# Nanobody variants against an ABM domain-containing protein

The target is an ABM domain-containing protein from Alphaproteobacteria.

Target sequence: MSYAVWAEVPIKSEHFEAACEAVADIVVETRGEAGCHRFEPYRAADGSPTVLIHERWNDRAAFDFHHAQDYTRAVYRKYEDWLSGPVRIRELSDLSER

Starting nanobody, numbered sequentially like the target: QLQLVETGGGLVKPGGSLRLSCVVSGFSFVSSQLAWVRQAPGKELEWVSSILIRIDFTYYEDSVKGRFTISTDNAKNTLYLQMSSLKPEDTAVYYCARTIDESGEIDYWGQGTQVTVSS

Predicted complex (target, then binder):
Amino acid sequence: MSYAVWAEVPIKSEHFEAACEAVADIVVETRGEAGCHRFEPYRAADGSPTVLIHERWNDRAAFDFHHAQDYTRAVYRKYEDWLSGPVRIRELSDLSER
Amino acid sequence: QLQLVETGGGLVKPGGSLRLSCVVSGFSFVSSQLAWVRQAPGKELEWVSSILIRIDFTYYEDSVKGRFTISTDNAKNTLYLQMSSLKPEDTAVYYCARTIDESGEIDYWGQGTQVTVSS
């Protein structure tokens, strides 16, 4: 079965626009990974400085492959300086079998 | 059966170093987000650092950046906090903690280890 997660990344307000740009810059490469089914970053409509990402991968190994890529690590190096708190990741289960 | 056991605290002079250890059992270490939190006398609990172990993604509170390093030894189910350039304001009880995936709240923590930085 595929591996689905919801990620919440709290960012310092003064770095939020740059954080959105950084993750947006890797969307095309991320979606081009053979194991990526979904990579959809969001920002909250209410303006909260949190980057939100809905992800779906072939399996945990595909998730791990994505996180090992140089372009992904480059975003994480920037984010480590910009975080306002711990990252939250919630694993999701489908409500349908498809 | 869940256990988080901290060690490595002690008395150290300003500018000194300590390494805290936390041995974990009763849950999947690699699939966890673990943290170091601290509480100074009369103060509220303060986040120090956290790590999403599987992806090696770390968070540091601003006052410890560049001085403290969080790390893991996955084979030993052990979380570390290497503390350098210690200051009197780092004096606190340090706790190893696990967060709830859904909310980021702490659902389990150890008994704590005392760090005292004094001349």

All structures and binding effects here are computed, and only experiments could confirm them.

## Round 1: F57T

F57T, in CDR2, is predicted to be very harmful. In the starting design, our baseline, the phenyl ring nestles among target Y76, Y79, E80, L83 and V87. With threonine the binder cannot be placed reliably, perhaps because a short, polar side chain covers this largely hydrophobic patch poorly.

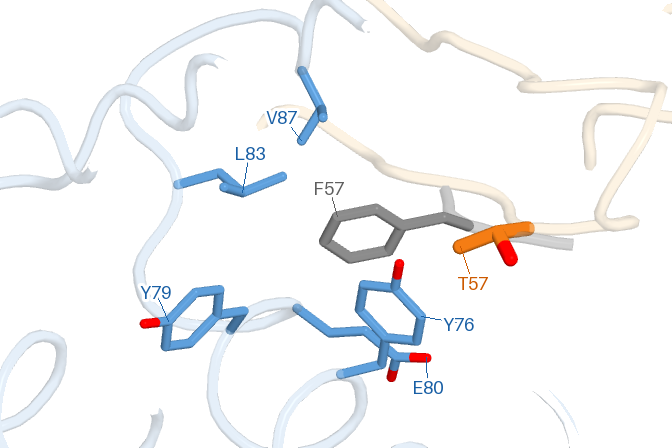
F57T beside target Y76, Y79, E80, L83 and V87, with the old side chain gray, the new one orange and target residues blue. These views use one predicted model apiece and draw its polar contacts as dashes; the text goes by what most predictions agree on, which may be fewer bonds.

## Round 2: D101Y/G104D

The CDR3 pair D101Y/G104D leaves the ranking about level and is not kept. Both original residues only graze the target. Y101 hydrogen-bonds to target E8 and lies along R88, I89 and R90, while binder D104 forms a salt bridge with R88. Binder E102 loses its backbone hydrogen bond to R90. Added contacts need not improve a design.

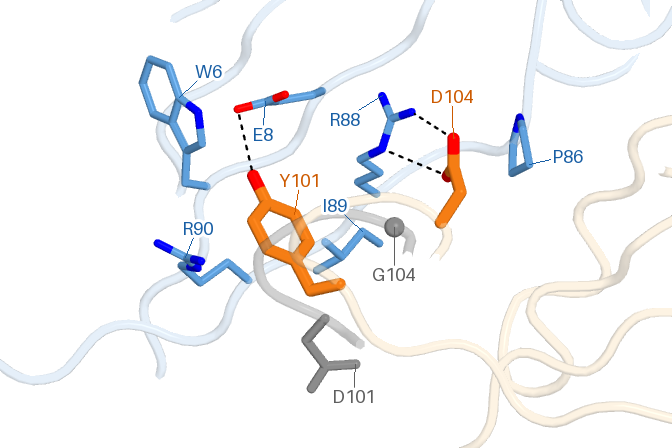
D101Y/G104D with target E8, R88, I89 and R90.

## Round 3: Y59Q

With Y59Q in CDR2, the binder is predicted to bind far more weakly. The tyrosine rests against the target loop of L83, S84, G85 and P86. Glutamine, flexible and polar, may be a poor substitute on that surface, though the modelled complex is too uncertain to tell.

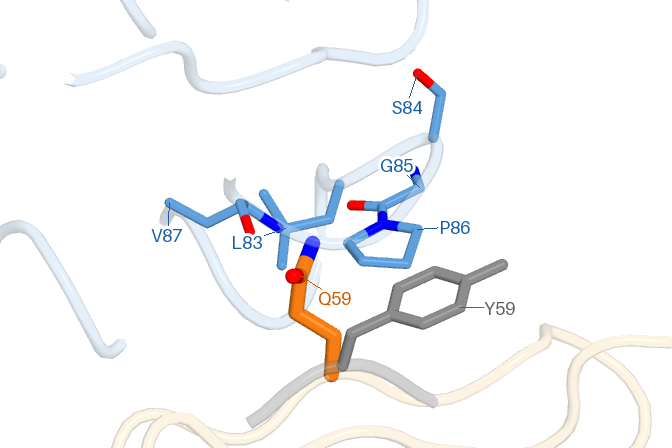
Y59Q, laid onto the earlier design's pose, with target L83 through V87.

## Round 4: Y59R

Y59R also ranks far below the baseline. A long, positively charged side chain replaces the ring that covered the target loop, and no dependable binding arrangement emerges.

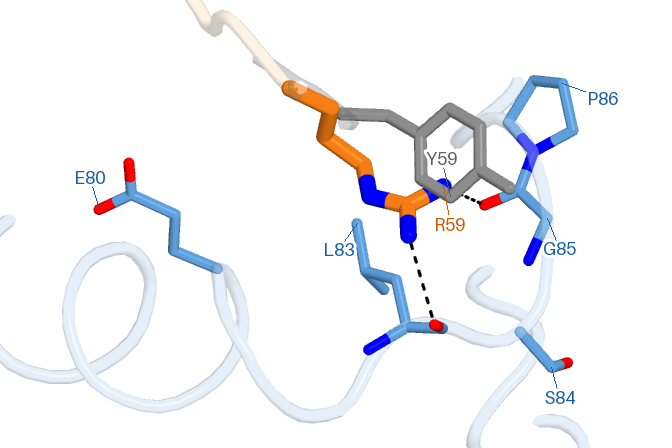
Y59R with target E80 and L83 through P86.

## Round 5: T58R/Y59N

Changing adjacent CDR2 residues through T58R/Y59N is predicted to do severe harm. Binder T58 hydrogen-bonds to target E80 through both backbone and side chain. Arginine could in principle pair with that glutamate, but the variant's position is unresolved. Replacing Y59 may be enough to explain the drop.

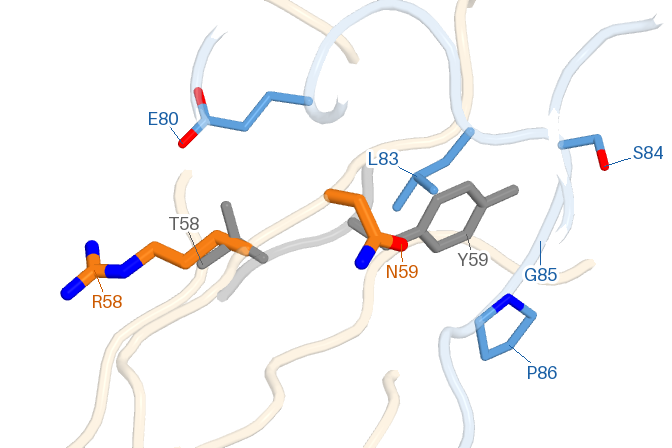
T58R/Y59N with target E80 and L83 through P86.

## Round 6: T58N/E102D

T58N/E102D ranks lower than the baseline. N58 only brushes target E80, giving up the threonine's hydrogen bonds. In CDR3, D102 stays against target R90 but trades a backbone hydrogen bond for a salt bridge, and elsewhere binder R54 meets target R60. The lost hydrogen bonds plausibly outweigh these gains, though neither mutation is tested alone.

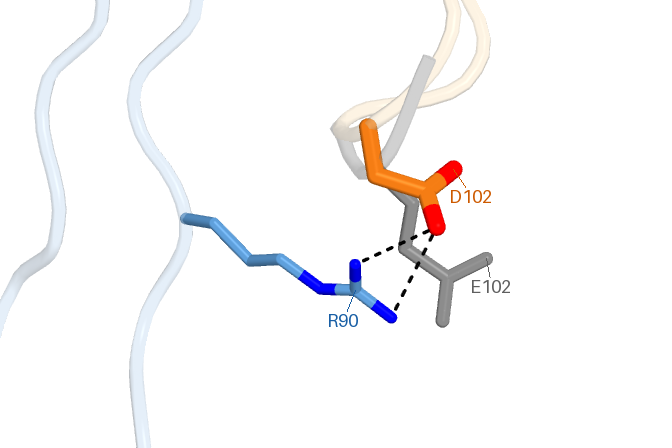
E102D beside target R90.

## Round 7: F57L/Y59M

Much weaker binding is predicted for F57L/Y59M. Both CDR2 positions stay hydrophobic, but the rings that met the target's Y76 region and the adjoining loop are gone. Without a trustworthy complex, the loss cannot be assigned to either mutation.

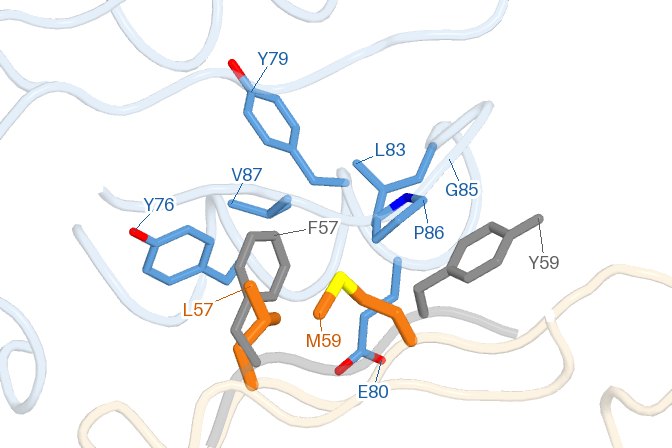
F57L/Y59M with target Y76, Y79, L83, P86 and V87.

## Round 8: L52P

L52P, in CDR2, is predicted to be harmless but brings no clear gain, so leucine stays. Proline touches the same target residues, V87 and I89, suggesting that either nonpolar side chain fits. Its neighbors adjust: binder Q33 shifts its hydrogen bond from the backbone of V87 to that of I89, binder I55 exchanges target Y76 for I89, and binder F57 exchanges target E80 for V9.

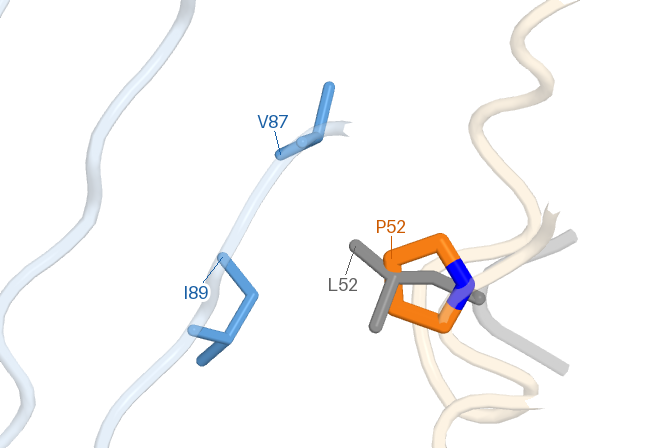
L52P beside target V87 and I89.

## Round 9: D56Y/T58H

The CDR2 pair D56Y/T58H is predicted to be harmful. Y56 makes a backbone hydrogen bond to target R73, which aspartate hardly reached, and binder R54 gains contact with target R60. However, H58 loses the hydrogen bonds to target E80, and binder E102 loses its backbone bond to target R90. The same losses appear in round 6 and may account for both results.

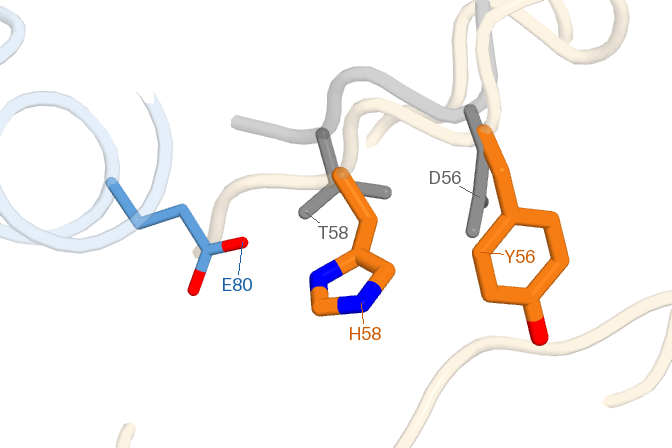
D56Y/T58H with target E80.

## Round 10: S50K

S50K, in CDR2, ranks about even with the starting design, which remains the baseline. Serine scarcely reaches target P86, whereas lysine lies against it and hydrogen-bonds to the backbone of V87. Binder Q33 loses its own bond to that backbone, so one partner seems simply to replace another.

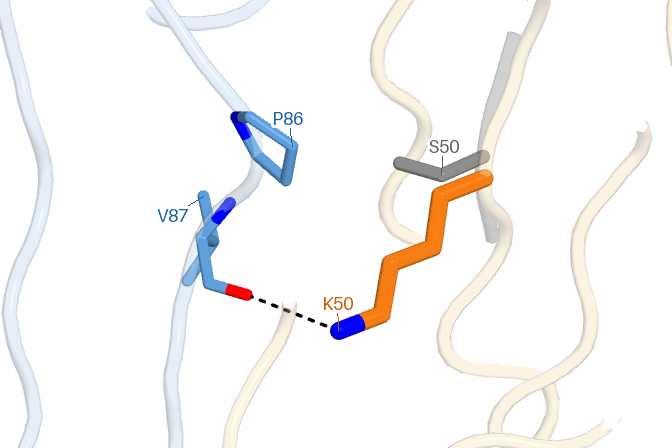
S50K beside target P86 and V87.

## Round 11: D101L/S103E

D101L/S103E, in CDR3, is predicted to bind more tightly and becomes the baseline. Where aspartate only skimmed target I89, L101 presses against it and forms a backbone-to-backbone hydrogen bond with it. Leucine suits this nonpolar neighbor. E103 puts a negative charge near target R88 and R90, though with little direct contact, so either mutation may contribute. Meanwhile, binder R54 gains contact with target R60, and binder E102 gives up its backbone bond to R90, which is evidently dispensable here.

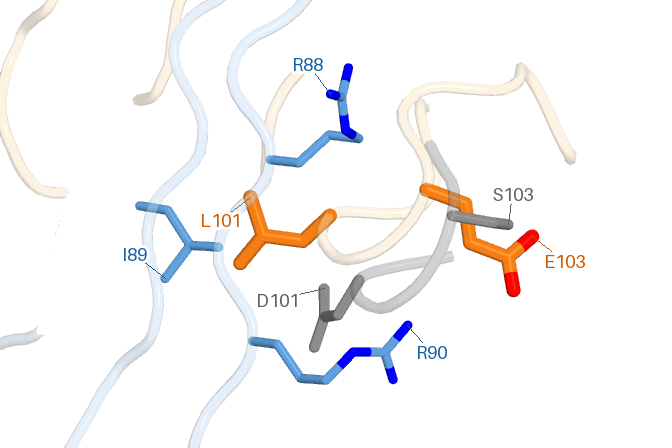
D101L/S103E with target R88, I89 and R90.

## Round 12: R54Y

The CDR2 mutation R54Y ranks far lower than the new baseline. Arginine lies against target R60, F63 and D64, forming a salt bridge with D64 despite the like charge of R60. Tyrosine retains R60 and F63 and reaches I89, but loses D64, and binder T58 loses its hydrogen bond to target E80. The salt bridge appears to be worth more than relief from charge repulsion.

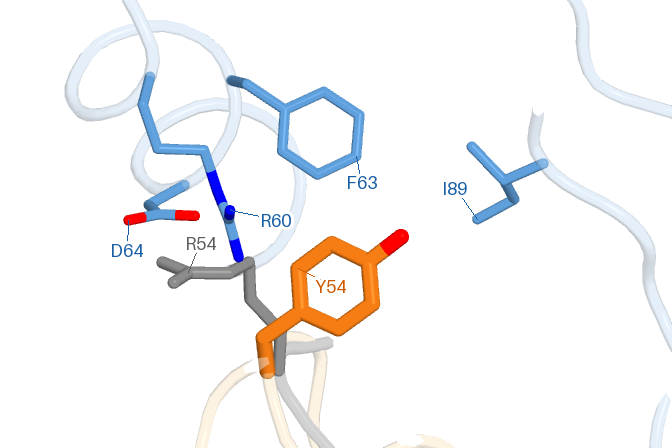
R54Y with target R60, F63, D64 and I89.

## Round 13: R54F/E102L

Predicted binding weakens with R54F/E102L. F54 meets target F63 and H67 but cannot pair with D64, while L102 keeps contact with target R90 and adds E8. Binder I55 leaves F63, and both it and binder D56 lose backbone hydrogen bonds to target R73. This again suggests a role for the arginine, although E102L may also affect the result.

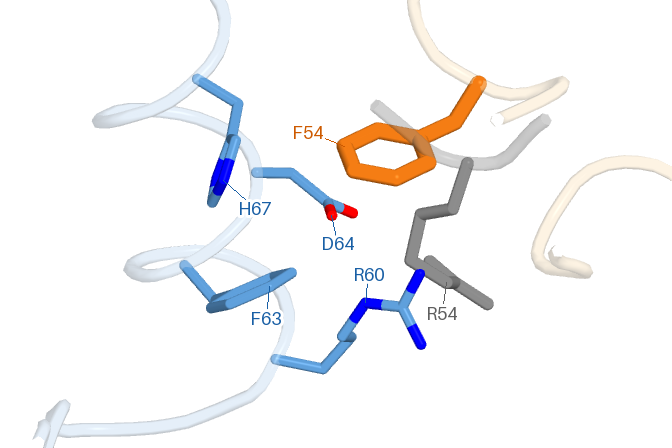
R54F with target R60, F63, D64 and H67.

## Round 14: L52W

L52W is predicted to be strongly harmful. Tryptophan keeps leucine's contacts with target V87 and I89 and adds F63, so the contacts do not explain the drop. Since compact proline is tolerated, excess bulk is one possibility.

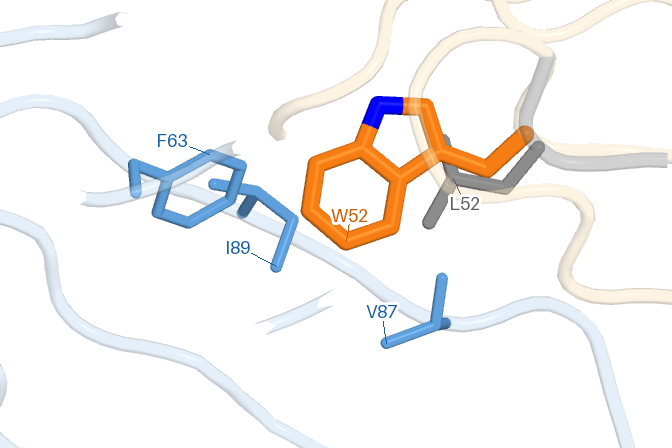
L52W with target F63, V87 and I89.

## Round 15: Y59L

Y59L sends the design far down the ranking. The baseline tyrosine covers target L83, G85 and P86, while the leucine variant has no well-defined placement. Hydrophobic character alone seems insufficient to replace the ring.

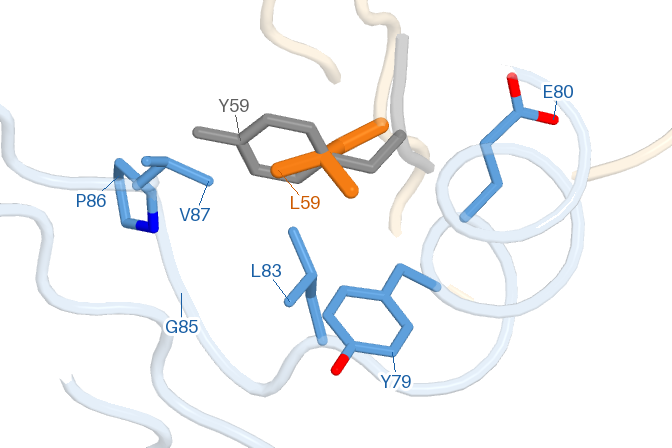
Y59L with target E80, L83, G85 and P86.

## Round 16: F57L/T58K

F57L/T58K is predicted to be helpful and is carried forward. L57 keeps target Y76, L83 and V87 while releasing Y79 and E80. K58 rests against E80 in place of threonine's hydrogen bond. Its positive charge may suit that glutamate, although no salt bridge is modelled and the gain belongs to the pair. Position 57 can evidently do without a ring here, which casts suspicion on Y59M in round 7.

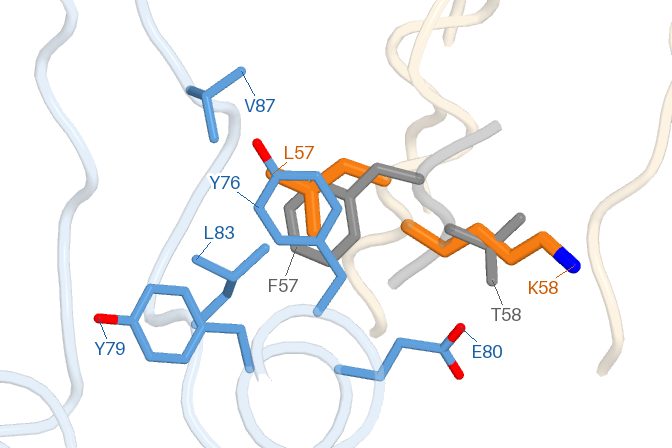
F57L/T58K with target Y76, Y79, E80, L83 and V87.

## Round 17: G104Y

G104Y, in CDR3, is predicted to weaken binding greatly. Glycine and tyrosine both make only glancing contact with target P86 and R88, leaving the result unexplained. Aspartate was tolerated in the round 2 pair, so a large ring may disturb the loop where a smaller side chain does not.

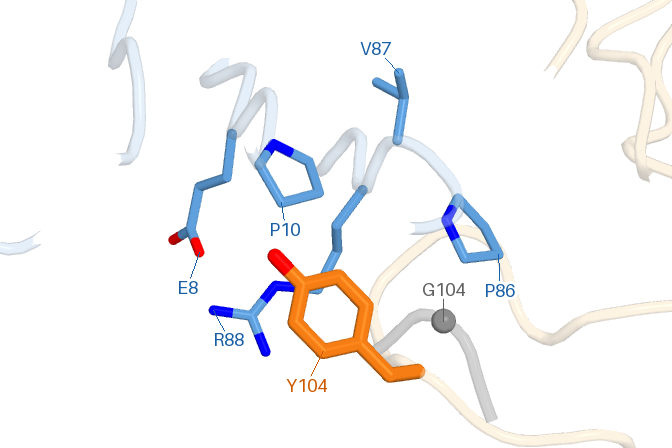
G104Y with target E8, P10, P86, V87 and R88.

## Round 18: Y59A

Y59A ranks higher and becomes the baseline. Tyrosine spanned target L83 through P86, whereas alanine touches only L83. The binder's framework takes a larger part: W47 spreads onto target S84 and G85, and the backbone of Y60 hydrogen-bonds to target K12. The gain comes despite binder L52, R54 and L57 losing contact with target I89, F63 and V87, respectively.

A methyl group may let the framework approach the loop in a way that the larger replacements could not. Alanine is also the only replacement tested alongside both L57 and K58, so its benefit may depend on those neighbors.

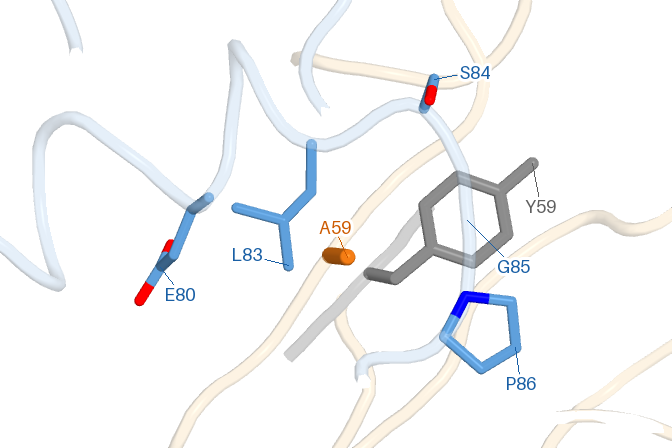
Y59A with target E80 and L83 through P86.

## Round 19: Q33W/E103V

Q33W/E103V is predicted to bind much more weakly and is not retained. In the baseline, Q33 of CDR1 touches target P86 and hydrogen-bonds to the backbone of V87, while E103 of CDR3 now forms a salt bridge with target R90. The variant yields no reliable complex. Crowding by tryptophan, loss of the polar interactions, or both could be responsible.

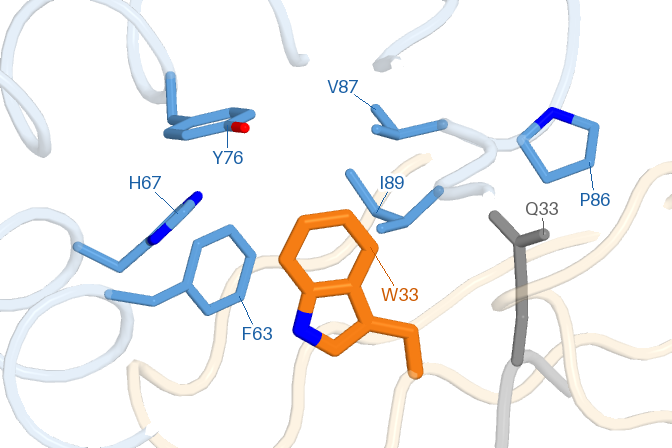
Q33W with target F63, H67, Y76, P86, V87 and I89.

## What this target wants from a binder

The best design carries F57L/T58K/Y59A/D101L/S103E. It ranks far above the start, and its interface is predicted with confidence.

Final sequence: QLQLVETGGGLVKPGGSLRLSCVVSGFSFVSSQLAWVRQAPGKELEWVSSILIRIDLKAYEDSVKGRFTISTDNAKNTLYLQMSSLKPEDTAVYYCARTILEEGEIDYWGQGTQVTVSS

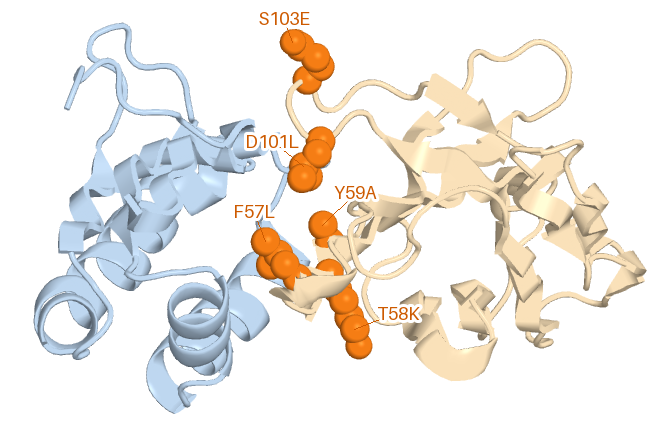
The whole final complex, with the target pale blue, the binder pale orange and side chains that differ from the start as orange spheres.

The predictions favor a CDR2 that combines charge pairing with nonpolar contact along the target's helices. Binder R54 pairs with target D64, and binder D56 with target R73, while binder I55 covers target F63, H67 and Y76. Position 57 appears to need a sizeable hydrophobic side chain against target Y76 and L83, and leucine does well together with K58 beside target E80. In that setting, alanine is favored at 59, with framework W47 covering target S84 through P86, and framework Y60 and D62 engaging target K12.

Farther along the target, the predictions favor keeping binder Q33 as a hydrogen-bond partner for the V87 backbone. In CDR3 they favor nonpolar L101 against target I89, combined with acidic E103 near target R90.

They argue against aromatic replacements for binder R54, large rings at 52 or 104, threonine at 57, and the Q33W/E103V pair. Pairs that loosen position 58 from target E80 also fare poorly, as does every tested variant with a replacement larger than alanine at 59.